Client: The target is a cyclic-phosphate processing Receiver domain-containing protein from Intrasporangiaceae: MSPEVGNRPLILLLDDTRDFKDGRANYVARTSADAIALLDSLSGQLLDELWLDYDLTGDDTAQPVVQHLVNLAAIGNRQPVGVVWVHSSNIRHGHRITAELVAAGYPARRSYAANLFIRAGSAGHSEATR

The starting minibinder is: SALLKKRARARYNRKRNEAWADYERRMAEGSEGDHERITREYLQRRRRLFRELQAELAEIDANA

The predicted pose of the binder on its target:
């Protein structure tokens, strides 16, 4: 994978169990901590799309990622993001984190496009491609 | 040069907000069949705006 590949969107997916069917995500994080580390590695670059599921493995959630982004905005170092997609089936928390992100100046929307995803491992995708 | 960068960021932020507002309106008015195209056009506009800002900031730094 090379950063010189055309004008492909830069896409980060946070989802503990799923991948995009079409493999569009350049980065996949399975935990909130890994998502934060990836966001930090992309500091100063435009992230075209950030996809957030809320409920992750065990007690992990997207909340630490949302807090991280809010903290960056508060210190004047907002992550440049084209759009944040909140693709969680968790209605209440999905709406809440979308509102928190919007209040911090991020362009965020709910996404209900569950048909874009497949369970990791069932389509043959592996972390070896990263 | 701090004032020049502040002005550059302010212009970028206004254009960014305009792009998002336009995107939101187009998504509300368009059919579901148009949503991927509307999103792609929005993201292309955002990428252009971001590159323009970075070029402007780099020019200000070069002249400082």
């Amino acid at each position: 994978m090379s950063p010189e590949v055309g004008n492909r969107p830069l896409i980060l997916l946070l989802d503990d169990t799923r991948d995009f069917k079409d493999g569009r995500a350049n980065y996949v994080a399975r935990t909130s901590a890994d998502a934060i580390a990836l966001l930090d590695s992309l500091s100063g670059q435009l992230l075209d799309e950030l996809w957030l599921d809320y409920d992750l493995t065990g007690d992990d959630t997207a909340q630490p990622v949302v807090q991280h982004l809010v903290n960056l905005a508060a210190i004047g170092n907002r992550q440049p993001v084209g759009v944040v997609w909140v693709h969680s089936s968790n209605i209440r928390h999905g709406h809440r984190i979308t509102a928190e992100l919007v209040a911090a100046g991020y362009p965020a929307r709910r996404s209900y496009a569950a048909n874009l995803f497949i369970r990791a491992g069932s389509a043959g995708h592996s972390e070896a491609t990263r | 040069s701090a004032l020049l960068k502040k002005r550059a960021r302010a212009r970028y932020n206004r254009k960014r907000n305009e792009a998002w507002a336009d995107y939101e309106r187009r998504m509300a008015e368009g059919s579901e069949g148009d949503h991927e195209r509307i999103t792609r056009e929005y993201l292309q506009r955002r990428r252009r705006l971001f590159r323009e800002l970075q070029a402007e900031l780099a020019e200000i730094d070069a002249n400082a």

Consultant: All structures and effects described here are computed predictions and may not reflect real binding.

Client: Is R16M, L43F and F50N a gain-of-affinity combination for the binder?

Consultant: No, predicted affinity falls sharply, and no reliable pose emerges. It replaces R16, which faces the target's like-charged R78, L43, which rests on target E49 and G82, and F50, which covers target Q45, L46 and P80. The culprit is unclear.

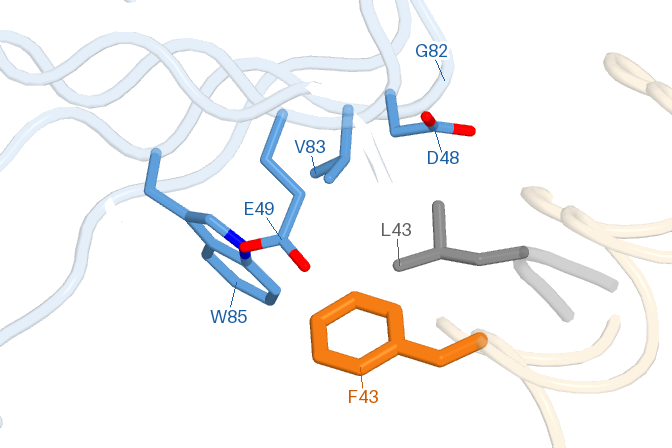
L43F near target E49, G82 and V83, with the old side chain gray, the new one orange and target residues blue. In every panel, a dashed line is a polar contact in that particular model; some don't hold up in repeat predictions, and the text doesn't count them.

Client: Explain what Y42R, L43R and F50K do to binding.

Consultant: They greatly impair predicted binding, leaving the pose uncertain. Y42 normally hydrogen-bonds to the target's G82 backbone. Trading it and two hydrophobic neighbors on helix 2 for positive charges may sacrifice too much packing.

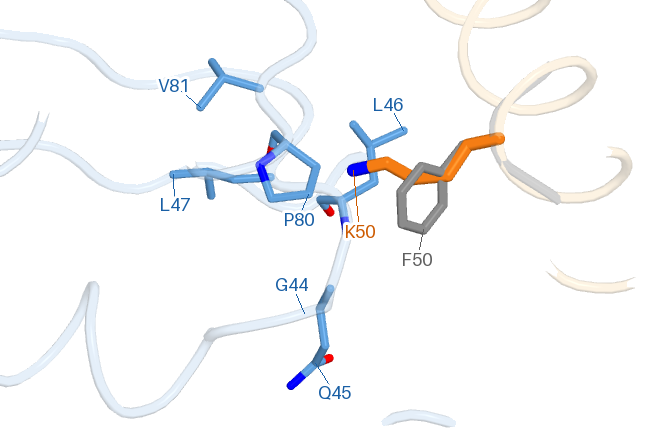
F50K overlaid on the earlier pose, near target Q45, L46 and P80.

Client: Is the E24H, Y42F, R47E variant a weaker or stronger partner?

Consultant: Much weaker, the prediction suggests, with no dependable placement. E24 only grazes target R109, but Y42F removes a hydrogen-bonding hydroxyl, and R47E turns the salt-bridge partner of target D48 into a potentially repulsive acid.

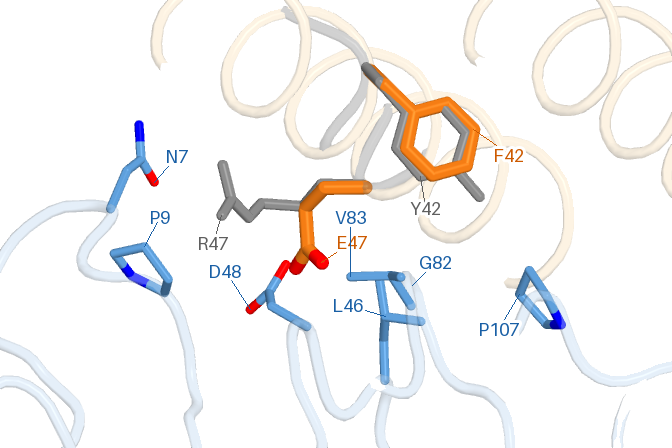
R47E and Y42F overlaid on the earlier pose, near target D48 and G82.

Client: Do Y42F, R47Y and F50M strengthen or weaken the complex?

Consultant: They weaken the modelled complex greatly, and docking is unresolved. The side chains stay bulky, but the binder gives up Y42's hydroxyl, R47's charge and F50's ring, so bulk alone seems insufficient.

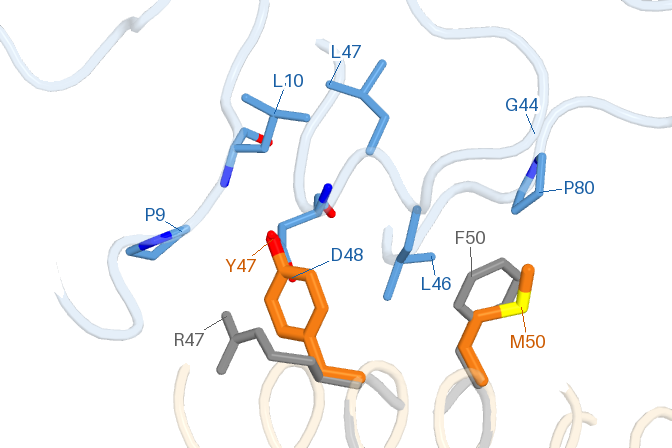
F50M and R47Y overlaid on the earlier pose, near target L46, D48 and P80.

Client: Do Y23V, Y42I and L43R bring a gain in affinity?

Consultant: No, expected affinity drops steeply, without a trustworthy pose. Smaller side chains replace the tyrosines lying against target R109 and G82, plausibly leaving gaps. L43R's own effect cannot be separated.

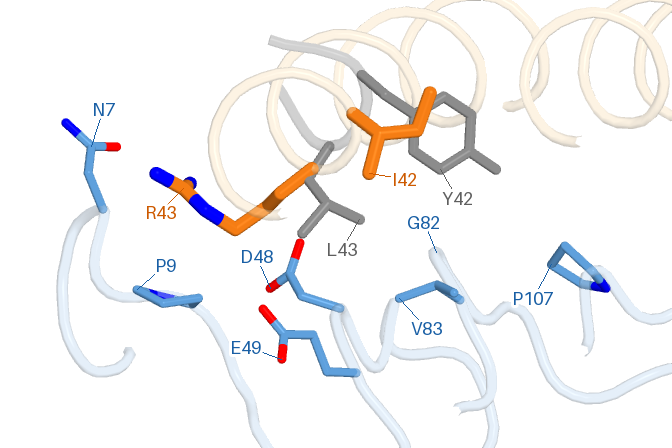
L43R and Y42I near target D48, E49 and G82.

Client: Explain how R16I, R46K and R47Y affect binding.

Consultant: They badly impair computed binding, and no convincing pose remains. The binder's R46 hydrogen-bonds to the backbone of target V81 and G82, which lysine may not reproduce, and Y47 cannot salt-bridge to target D48.

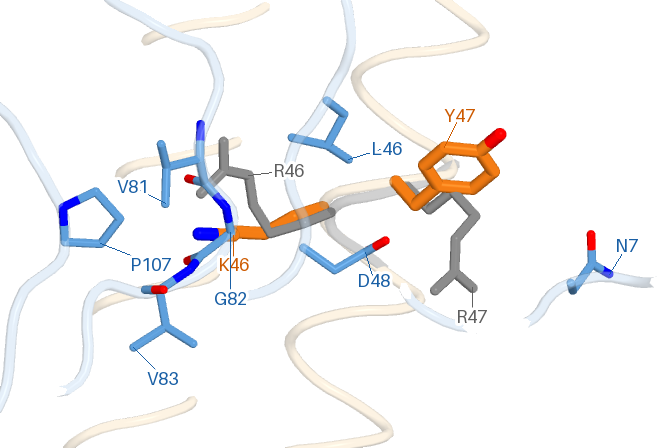
R46K and R47Y overlaid on the earlier pose, near target D48, V81 and G82.

Client: Is the W20Y, M27A, F50Y candidate weaker or stronger?

Consultant: Far weaker in the prediction, and it docks differently. W20 lies across target V83, P107, A108 and R109, whereas Y20 meets target L46, V81 and G82. The binder's A27 and Y50 keep no stable contact. Tryptophan's broad ring may help fix the original orientation.

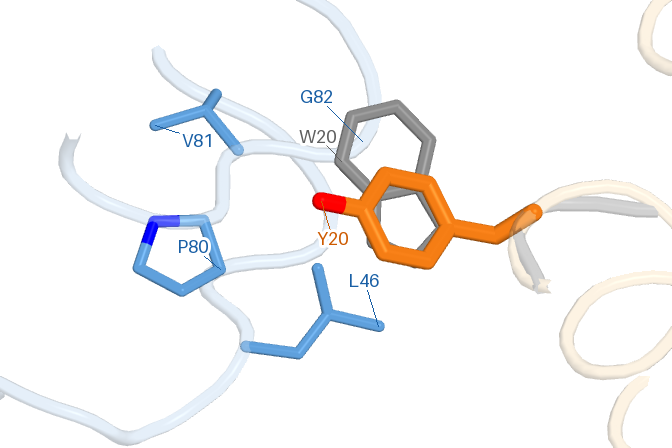
W20Y near target L46, V81 and G82, with the old binder overlaid on the new pose.

Client: Does N17D strengthen or weaken the complex?

Consultant: It strengthens the predicted complex and becomes the baseline. On helix 1, N17 has no lasting contact, while D17 brushes target R78. Charge attraction is a plausible reason, and the gain comes despite M27 loosening against target R109.

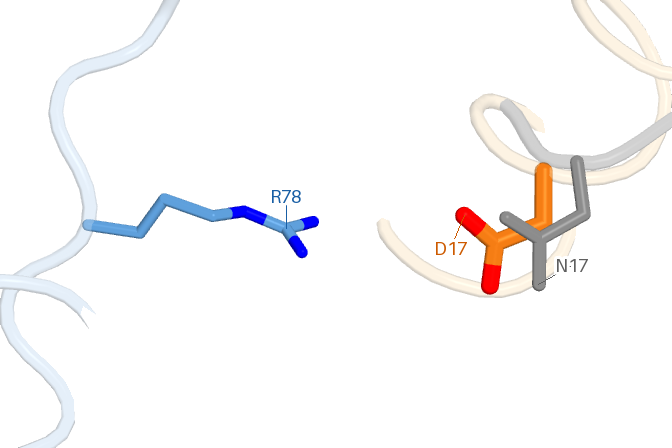
N17D beside target R78.

Client: With D17 carried forward, do L43F, R46L and F50M raise affinity?

Consultant: No, they greatly reduce predicted affinity. F43 rests on target E49 and V83, but the binder's L46 meets target G82 without arginine's hydrogen bonds, and M50 loses target Q45. Binder Y23 and R47 also lose packing, and a new bond from R16 to the target's V81 backbone evidently cannot compensate.

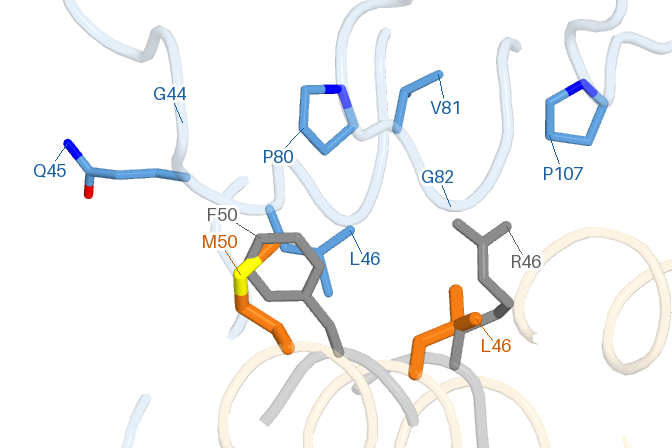
F50M and R46L near target Q45, L46, P80 and G82.

Client: Explain what R16F, R46M and F50H do to binding.

Consultant: They severely impair modelled binding. F16 finds no steady partner, M46 gives up the backbone hydrogen bonds, and H50 keeps target Q45 and L46 but loses P80. That smaller, more polar ring may cover the patch poorly.

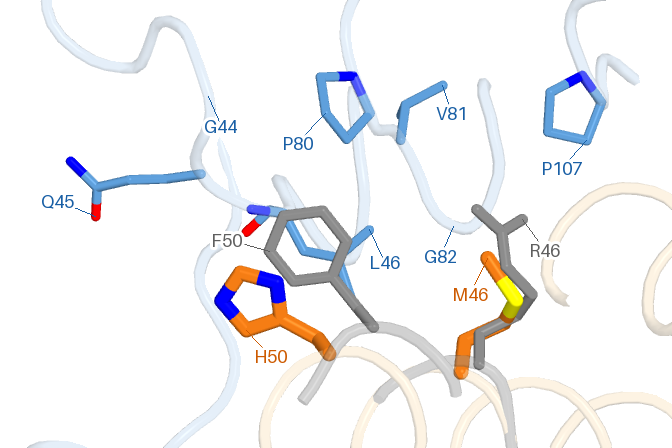
F50H and R46M near target L46, P80, V81 and G82.

Client: Is the F50N variant a weaker or stronger partner?

Consultant: Much weaker, by prediction. Of target Q45, L46 and P80, asparagine retains only L46, and binder R47 slips off that leucine too. This lone substitution shows that F50 matters, probably by burying nonpolar surface.

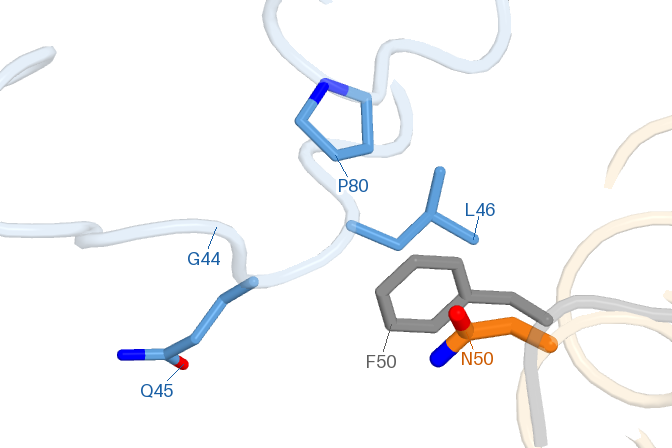
F50N near target Q45, L46 and P80.

Client: Do D17R, E24D and R51E strengthen or weaken the complex?

Consultant: They weaken the computed complex considerably. D24 preserves the baseline's salt bridge from E24 to target R109, and position 51 merely shifts a glancing contact from target N7 to S2. R17 loses touch with target R78, making that charge reversal a reasonable suspect.

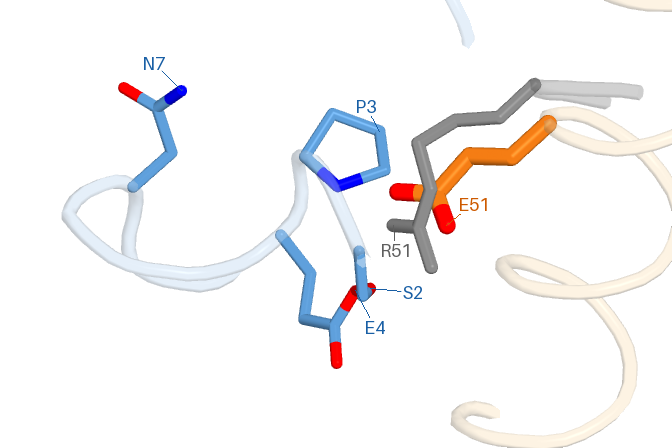
R51E near target S2 and N7.

Client: Is D17N, E24K and L43E a gain-of-affinity combination?

Consultant: No, predicted affinity plunges and the pose becomes unreliable. The binder loses acids facing target R78 and R109 and gains one near target D48 and E49. Each change plausibly worsens the charge match.

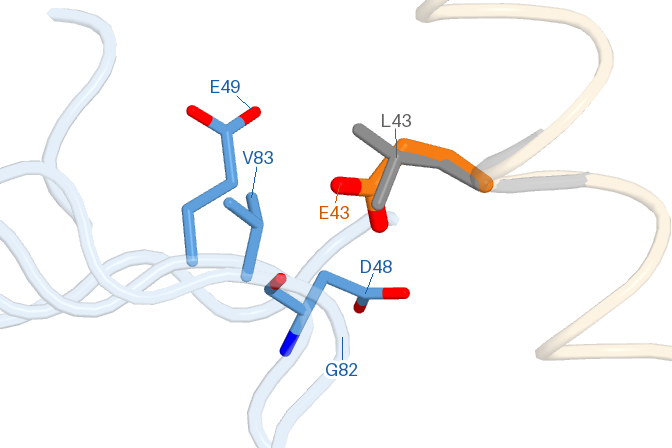
L43E overlaid on the earlier pose, near target D48 and E49.

Client: Explain the effect of R16F, D22E and E29K on binding.

Consultant: They strongly impair expected binding. F16 removes a like charge near target R78, positions 22 and 29 make no stable contact before or after, and binder R46 gains packing against target G82. The contacts do not explain this loss.

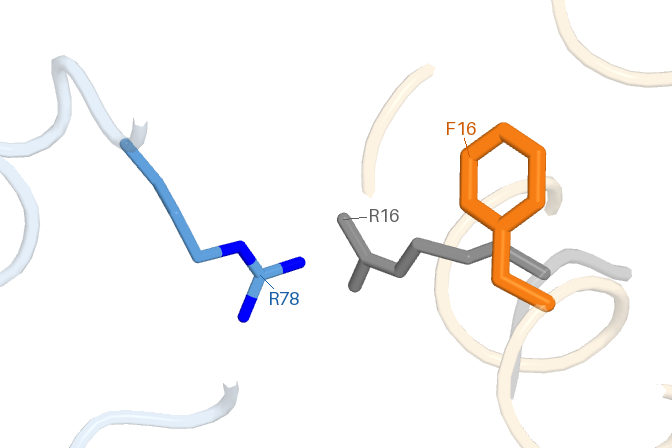
R16F near target R78.

Client: Is the R40L variant weaker or stronger?

Consultant: Weaker, the prediction indicates. Neither side chain consistently reaches the target. Binder Y23 loses its packing against target R109, so the effect may be indirect.

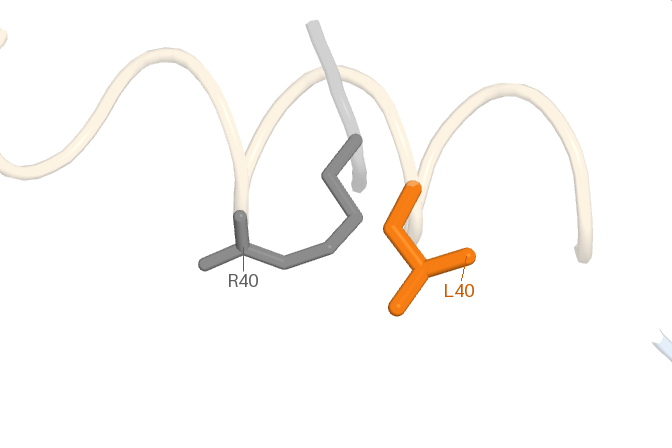
R40L, with no target residue close enough to draw.

Client: Do D17W, R47H and R51K strengthen or weaken the complex?

Consultant: They weaken the predicted complex markedly. W17 leaves target R78 for G105, whose backbone now bonds to binder R16, and K51 still grazes target N7. H47 keeps target L46 but loses the D48 salt bridge. The lost charge pairings probably outweigh the additions.

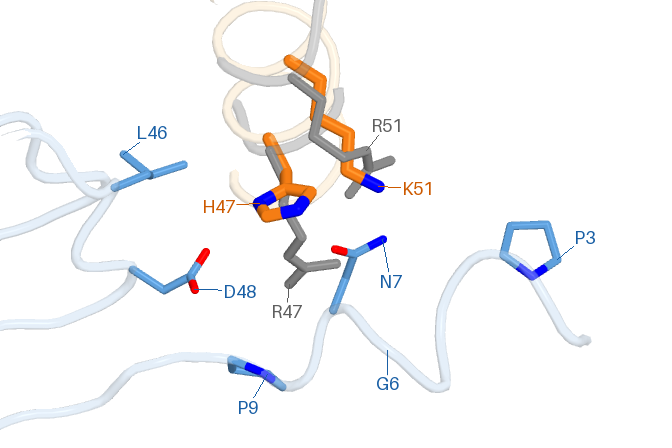
R47H and R51K near target N7, L46 and D48.

Client: Do R16K, M27T and R46M give a gain in affinity?

Consultant: No, predicted affinity is about unchanged, so the baseline stays. M46 loses the backbone hydrogen bonds to target V81 and G82. However, K16, though still near target R78, bonds to the G105 backbone, and T27 bonds to target R109, possibly offsetting that loss.

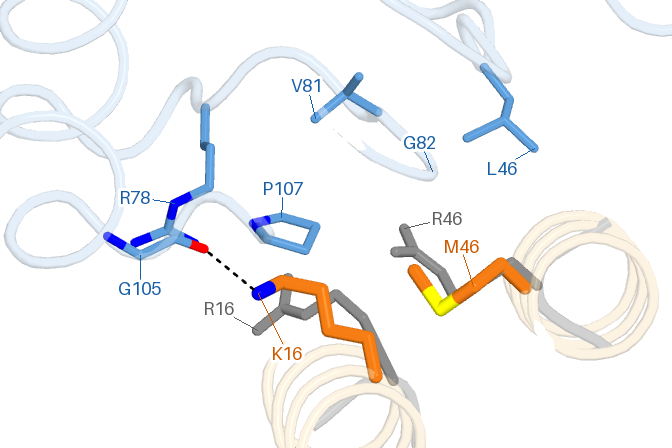
R46M and R16K near target R78, V81, G82 and G105.

Client: Explain what R16F, R40L and L43R do to binding.

Consultant: They enhance predicted binding, making this the new baseline. F16 removes the like charge near target R78 without making a stable contact, L40 skims target E4, and R43 moves from leucine's site at target E49 and G82 to P9 and D48. Binder R9 and N13 gain hydrogen bonds to target N77 and R78 respectively, although Y23 loses its packing against target R109. Each substitution also appears in a losing candidate, so the benefit seems to depend on context.

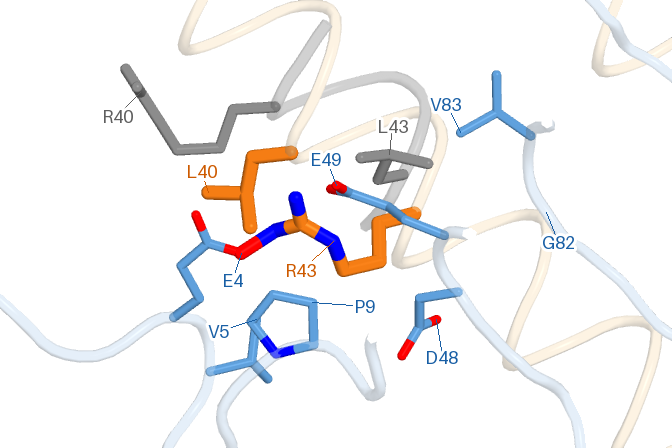
L43R and R40L near target E4, P9 and D48.

Client: Which design is best overall?

Consultant: The one carrying R16F, N17D, R40L and L43R, predicted to bind far better than the start, with a confidently modelled interface: SALLKKRARARYNRKFDEAWADYERRMAEGSEGDHERITLEYRQRRRRLFRELQAELAEIDANA

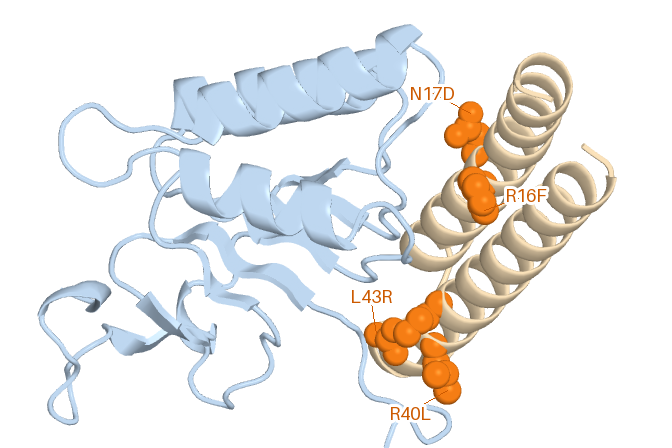
The final complex, with the target pale blue, the binder pale orange and changed side chains as orange spheres.

Client: What does this target want from a binder?

Consultant: The predictions favor F50's nonpolar ring over target Q45, L46 and P80, and an acid at binder position 17, which ends up salt-bridged to target R78. Single substitutions support both.

Less directly, they favor W20's broad ring across target V83, P107 and R109, Y42 hydrogen-bonding to the target's G82 backbone, and R47 pairing with target D48. Binder R46 bonds to the target's V81 backbone, though methionine is tolerated in one combination. Polar R9 and N13 engage the target's N77 and R78 loop, while F16, L40 and R43 are favored only as a set.

The predictions argue against small or polar replacements for F50, acids facing target D48 and E49, positive charge at binder position 17, and R40L on its own.